The binder covered a patch of hydroxymyristoyl-ACP dehydratase, from a Bacteroidales bacterium, that comprised an exposed strand edge, a neighbouring helix and several loops. The surface mixed hydrophobic side chains with charged ones.

Target sequence: MKENKPVICSGQELYKYLPHRPPVLLVDRYYGRDQRASYTGYIPVTGSLFCDSGLFLEEGLIEHMAQSVALAFGAEKWEITGEAVGKIVPEEDGGMIPGFVASFRDINFYDRVQETEDLFTEVLEAFKNPFFSVIQVRSYSKDKLVAEGEMTVVKPAGLSI

Starting sequence of the 91-residue minibinder: SRRRLNWEARPISTRQIDRGYDLIDELQAAGASNREILRALRRLAREFLEEEEDEEEEYLPGGYAYVGDEDEEDDDDFPGFLFLPARRPRR

Structure prediction before any mutation:
């Protein structure tokens, strides 16, 4: 349950983990990771681009899930190297952040999400090799699954071993 | 409800990011709803896929066009979206 997880980083503290900024920053808390998954949180900003008529839209949910993956990998990079995610990446470095979501599939939306809801998201690495990972992402509101998907994530060379 | 979307990400250039934010500004000034703005950004992402890549362009992390499998029947049902990173400061 999310109520048993302390917030490790929030707000502007997340800037070292991912390059996204308002108005397209759709995570606001990191709860850390355990043996099973990494965990993120987000409350949509009322009236913002990804909200309409009191709802947080599917485009917002998709981006929230993708940014949760990026946050999890960025936090791991920080833990291992102490290096923040850069704002500008030279083209010869591939232009990728840690945990770049290269594709996703099987995205399912199970319920409408009010723009006032507090989303809790699990990022589960279901498969990995040195070059990519298959990630299962599940977003919850008050313990009810509202969206999920499977993502393929490309890893930059020279990460941990 | 079951929606099976298969999307691939493509980085976008700083020029394309600026075009995205310009479109948002224009539509907001015109009083468009956020659904209308997001739909317009989906169409802009489709345009970016048809543009030639310019290897001399600067690319910022977090700017992507997500484009799904082609929808055979309706342009308004095109599965895709344009995600924009931070707006570039002028100074």
């Amino acid at each position: 349950m999310k109520e048993n997880k302390p917030v490790i980083c929030s707000g502007q503290e997340l800037y070292k983990y991912l390059p996204h900024r308002p108005p397209v920053l759709l995570v606001d808390r990191y709860y850390g990771r355990d043996q099973r998954a990494s965990y993120t949180g987000y409350i949509p900003v009322t009236g913002s681009l990804f909200c309409d008529s009191g709802l947080f839209l599917e485009e917002g949910l998709i981006e929230h899930m993708a940014q949760s993956v990026a946050l999890a990998f960025g936090a791991e990079k920080w833990e291992i190297t102490g290096e923040a995610v850069g704002k500008i990446v030279p083209e010869e470095d591939g232009g990728m952040i840690p945990g770049f979501v290269a594709s996703f599939r099987d995205i399912n939306f199970y319920d409408r999400v009010q723009e006032t809801e507090d989303l809790f998201t699990e990022v589960l690495e279901a498969f990995k090799n040195p070059f990519f990972s298959v990630i299962q992402v599940r977003s919850y509101s008050k313990d009810k699954l509202v969206a999920e998907g499977e993502m393929t994530v490309v890893k930059p060379a020279g990460l941990s071993i | 409800s079951r929606r099976r979307l298969n999307w691939e990400a493509r980085p976008i250039s700083t020029r394309q990011i600026d075009r995205g934010y310009d479109l948002i500004d224009e539509l907001q000034a015109a009083g468009a709803s956020n659904r209308e703005i997001l739909r317009a950004l989906r169409r802009l992402a489709r345009e970016f896929l048809e543009e030639e890549e310019d290897e001399e362009e600067e690319y910022l992390p977090g700017g992507y066009a997500y484009v799904g499998d082609e929808d055979e029947e309706d342009d308004d049902d095109f599965p895709g979206f344009l995600f924009l990173p931070a707006r570039r400061p002028r100074r």

All structures were generated by a model, and every effect on binding was predicted from them rather than measured. Each round mutated the baseline, the best design up to that point.

In round 1, the predicted outcome of N34→H + Y59→H + F81→E was a large loss. The variant had no reliable pose. On the binder's second helix, N34 had hydrogen-bonded to the target backbone at G47, S48 and C51, an arrangement histidine might not reproduce. Binder F81, on the third strand, had lain against target E59, where glutamate could be repelled, while loop residue Y59 had only grazed target V89. No single mutation could be blamed.

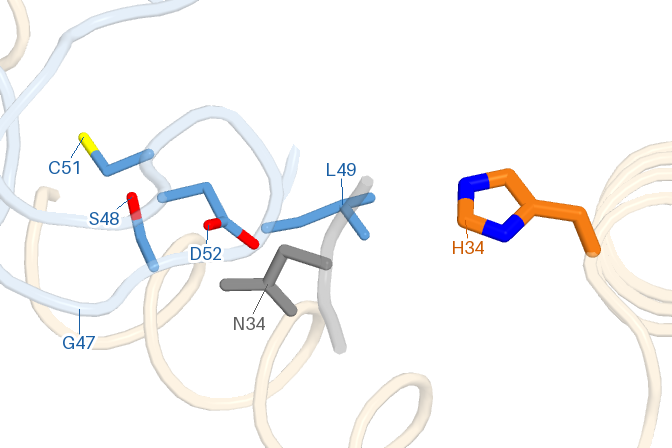
N34→H, laid onto the earlier pose beside target G47, S48, L49, C51 and D52, with the old side chain gray, the new one orange and target residues blue. In every panel, a dashed line is a polar contact in that particular model; only those that persist from model to model count as bonds in the text.

For the S33→V variant of round 2, the computed strength of binding persisted. Serine and valine both merely brushed target D52 from a binder loop, which suggested that the hydroxyl contributed little. Binder L5 gained a contact with target I107, but the baseline was kept.

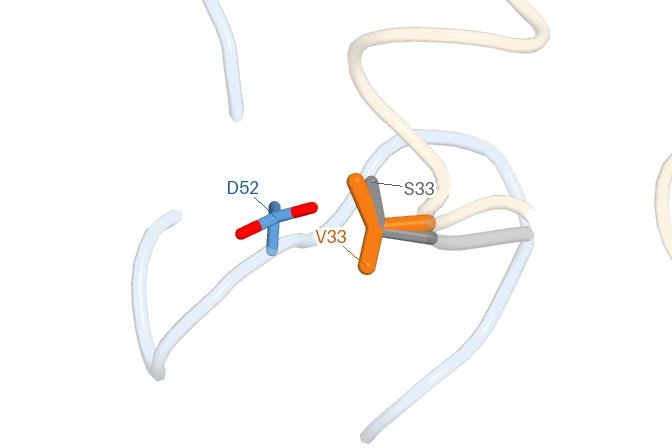
S33→V beside target D52.

The prediction in round 3 was that L41→V left binding about unchanged. Leucine had just reached target L49 from the second helix, and the shorter valine made no consistent contact. Binder E58 also lost its contact with target I88. Both contacts appeared dispensable, and the baseline stood.

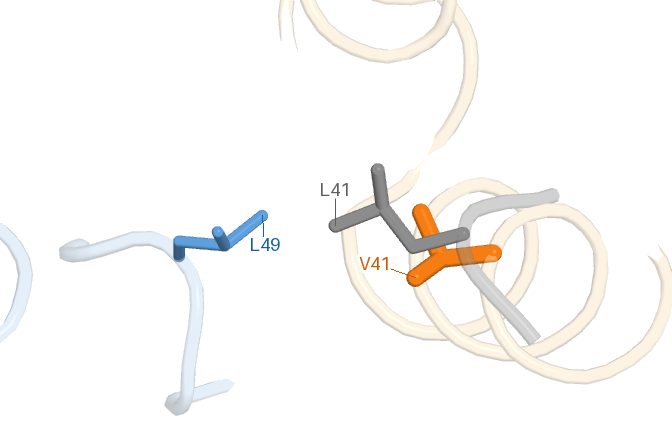
L41→V near target L49.

In round 4, the modelled outcome of E58→D was essentially no change. Shortening this binder loop residue kept its charge but removed its contact with target I88, while binder L5 again met target I107. An acidic side chain had probably gained little from resting on isoleucine. The mutation was not kept.

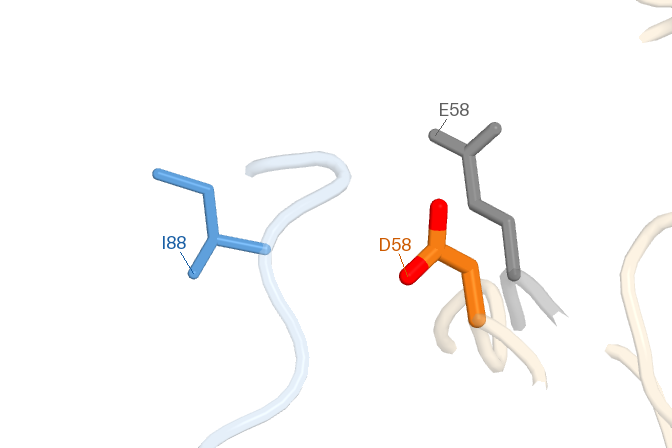
E58→D near target I88.

For L5→Y + F81→L + F83→D in round 5, predicted binding shrank sharply. No dependable pose emerged. Binder L5, in the N-terminal loop, had only skimmed the target, whereas F81 and F83 on the third strand had rested on target E59 and E63. Aspartate beside E63 could bring like charges together, though the loss of both rings or the added bulk at position 5 might also have mattered.

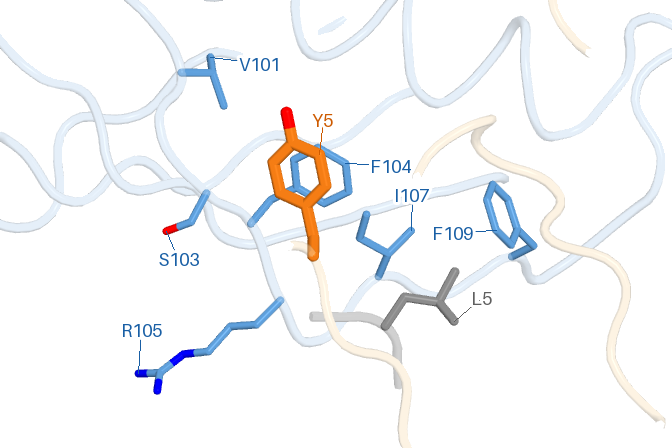
L5→Y, laid onto the earlier pose near target V101, S103, F104, R105, I107 and F109.

The expectation in round 6 was that S1→G left binding much as before. The binder's first residue exchanged a backbone hydrogen bond with target F109 for a glancing contact. Binder E58 and P61 also drew away from target I88, and P61 from K87. These contacts seemed to carry little weight, and the baseline remained.

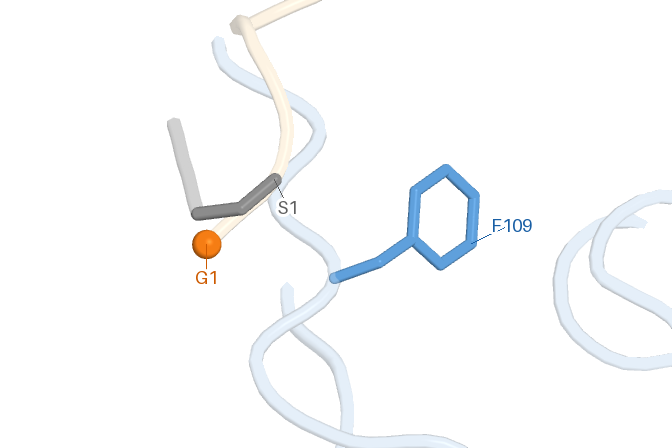
S1→G beside target F109.

In round 7, the computed outcome of L38→E was a large loss. From the second helix, leucine had nestled against target L49, F50 and E59, and with glutamate the binder could not be placed with confidence. This mutation came alone, so the position clearly mattered to the prediction. The likely cause was replacing a hydrophobic contact with a charge, here beside another acid.

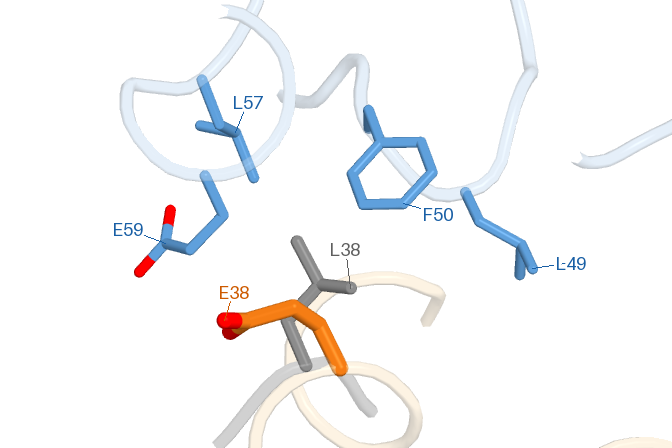
L38→E with target L49, F50, L57 and E59.

For N34→W + P61→Q in round 8, the predicted strength of binding fell steeply. The pose was again unreliable. Tryptophan was probably too bulky to copy the hydrogen bonds of binder N34, while glutamine replaced a rigid loop proline that had sat against target P19, K87, I88, V89 and I97. Either change could have been responsible.

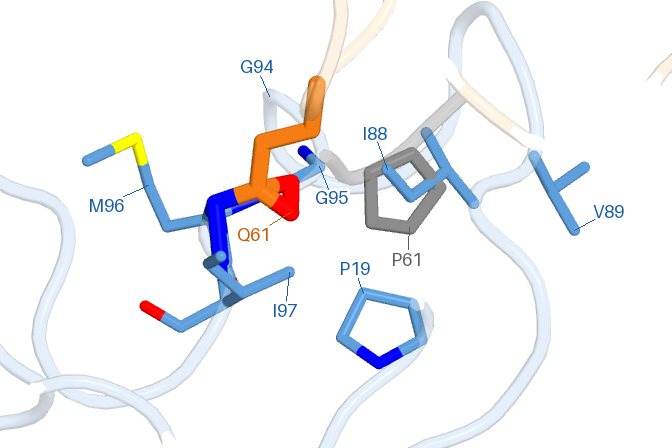
P61→Q with target P19, I88, V89, G94, G95, M96 and I97.

The prediction in round 9 was that L38→A + F83→P greatly weakened binding. No trustworthy pose was found. Alanine was presumably too short to cover target L49 and F50 as binder L38 had. Proline removed the ring that had lain on target E63 and, lacking a backbone NH, may have disrupted the binder's third strand. Their effects could not be separated.

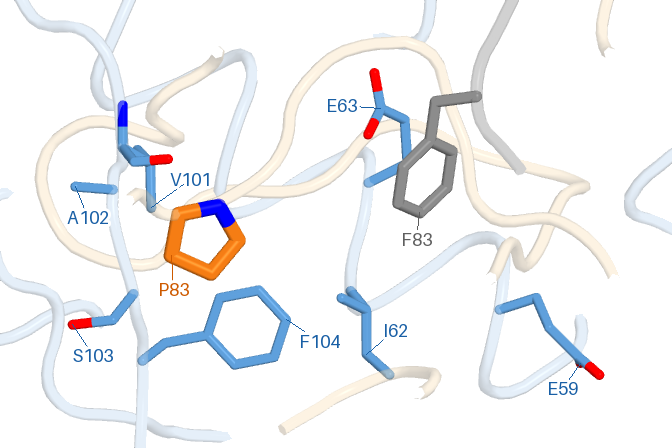
F83→P, laid onto the earlier pose near target E59, I62, E63 and V101 to F104.

In round 10, the modelled outcome of E8→Y + L38→K + E58→I was a large loss. On the first strand, binder Y8 leaned on target S103, which glutamate had only grazed, while binder I58 lost target I88. Binder K38 kept target L49 and formed a salt bridge with E59, but lost F50, and binder N34 and R35 lost hydrogen bonds to target D52. Although no mutation was isolated, the result fitted a need for a sizeable nonpolar side chain at position 38.

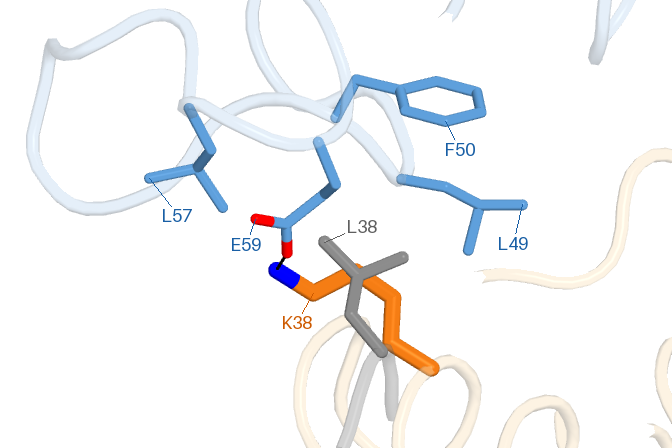
L38→K with target L49, F50, L57 and E59.

For R3→L + I24→G + R42→W in round 11, expected binding declined. The pose shifted, and binder L3 made backbone hydrogen bonds with target D106 and I107, which arginine had only skimmed. Tryptophan at 42 lost the salt bridge to target E59, though binder R35 and R39 formed new ones. Glycine at 24 gave up a faint contact with target L49 and may have loosened the first helix. Binder W7 also lost its backbone bond to target F104, so weaker strand pairing was one plausible cause.

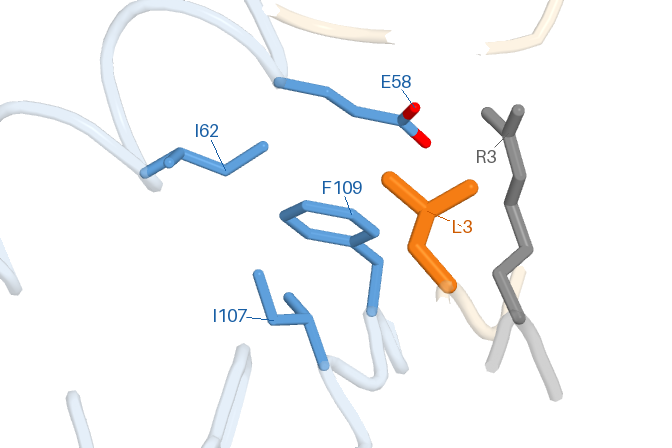
R3→L with target E58, I62, I107 and F109.

The prediction in round 12 was that L41→K + R88→E strengthened binding. Where leucine had grazed target L49, lysine formed a salt bridge with target E59, and binder L38 added a contact with target L57. Binder position 88, in a loop, had no lasting contact before or after. The salt bridge was the likelier explanation, consistent with valine at 41 having changed little, but it was not tested alone. Both mutations entered the baseline.

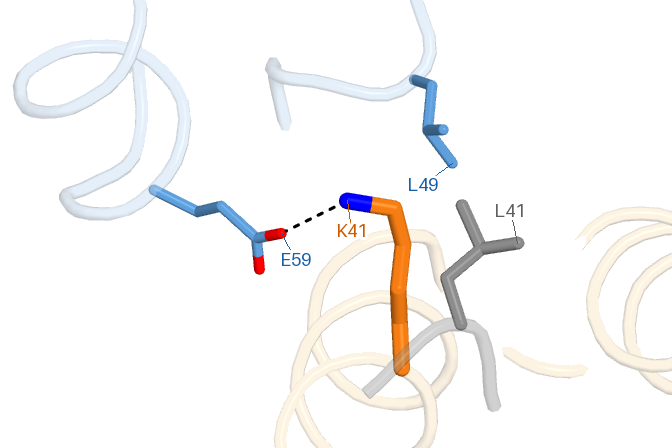
L41→K with target L49 and E59.

In round 13, the computed outcome of W7→Y was an improvement. On the first strand, tyrosine kept both the backbone hydrogen bond and the side-chain contact with target F104, but no longer reached I62. The smaller ring may have fitted more comfortably, though the contacts alone did not explain the gain. Y7 was carried forward.

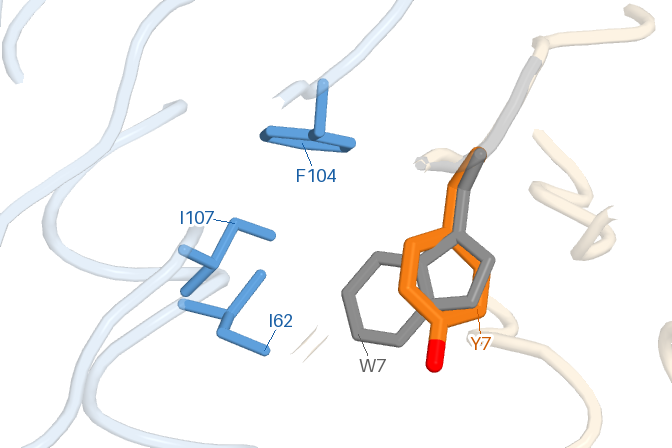
W7→Y with target I62, F104 and I107.

For E8→T + F83→E in round 14, predicted binding dropped severely. The variant lacked a credible pose. Binder E8 had only brushed target A102 and S103, whereas F83 in this baseline sat among target I62, E63, A66 and F104. Putting a charge into that largely hydrophobic site, beside an acid, was the more probable cause.

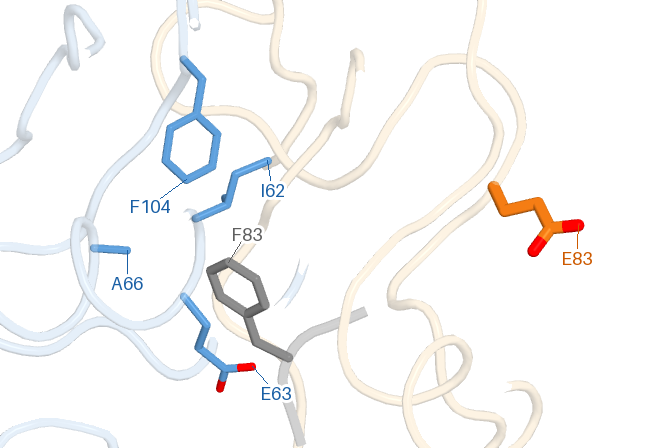
F83→E, laid onto the earlier pose among target I62, E63, A66 and F104.

The expectation in round 15 was that E8→T + G20→A + D77→E strengthened binding. Binder T8 still only skimmed target A102 and S103, and positions 20 and 77 made no regular contact. Elsewhere, binder R2 settled on target Y110 and R3 gained a backbone bond to I107. Threonine suits strands and alanine suits helices, so the fold may have been steadied, though no mutation could be credited individually. All three were kept, and the tolerance of T8 pointed further toward F83→E as the problem in round 14.

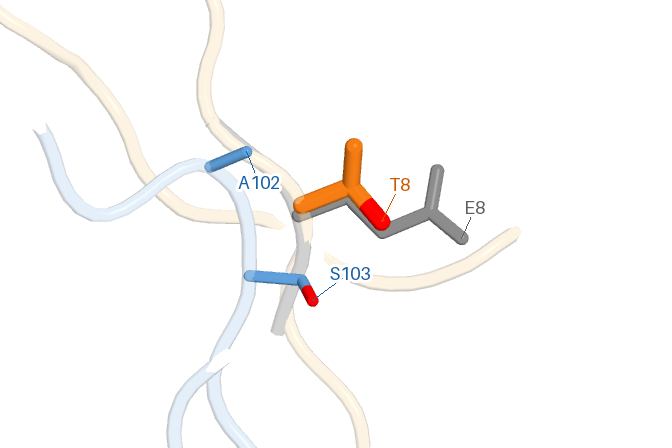
E8→T beside target A102 and S103.

In round 16, the predicted outcome of T8→A + R35→Y + P85→T was a large loss. Binder A8 kept the same faint contacts, Y35 retained arginine's contacts with target D52 and L57, and loop residue T85 grazed target P19 and H20 as well as V24. These contacts did not explain the loss. Removing a positive charge near D52 or a stiffening proline might have contributed. The baseline was retained.

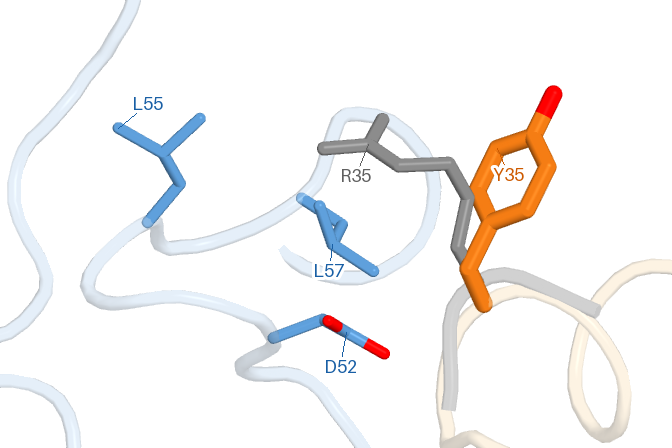
R35→Y with target D52, L55 and L57.

The best design was therefore that of round 15, carrying W7→Y + E8→T + G20→A + L41→K + D77→E + R88→E. It was predicted to bind far better than the start, with a confidently modelled interface.

Final sequence: SRRRLNYTARPISTRQIDRAYDLIDELQAAGASNREILRAKRRLAREFLEEEEDEEEEYLPGGYAYVGDEDEEDDDEFPGFLFLPAREPRR

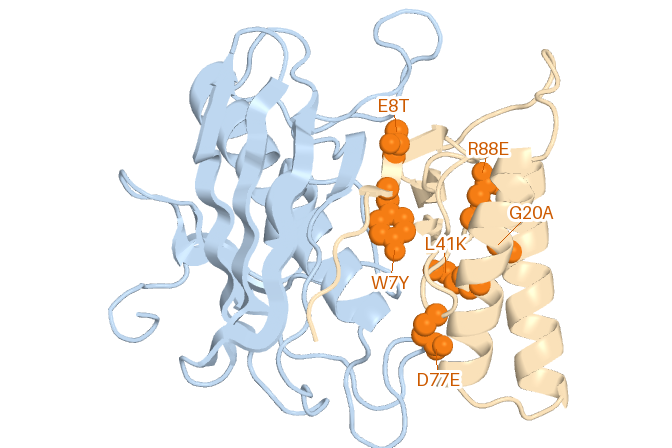
The whole final complex, with the target pale blue, the binder pale orange and side chains that differ from the start as orange spheres.

For this target, the predictions favored a binder strand pairing with the backbone at target A102 and F104, with tyrosine preferred to tryptophan at binder position 7. They favored leucine at binder 38 against target L49, F50 and L57, and phenylalanines at binder 81 and 83 over target I62 and F104, although the rings were only changed alongside other mutations. On similarly combined evidence, they favored asparagine at binder 34 for bonding to the target's loop backbone, arginine at 35 near target D52, and positive side chains at 41 and 42 facing target E59. Binder positions 1, 33 and 58 tolerated the modest changes tested alone. The changes to avoid were charges at the hydrophobic positions 38, 81 and 83, especially acids near target E59 and E63, along with bulky rings at 34 and proline in the third strand.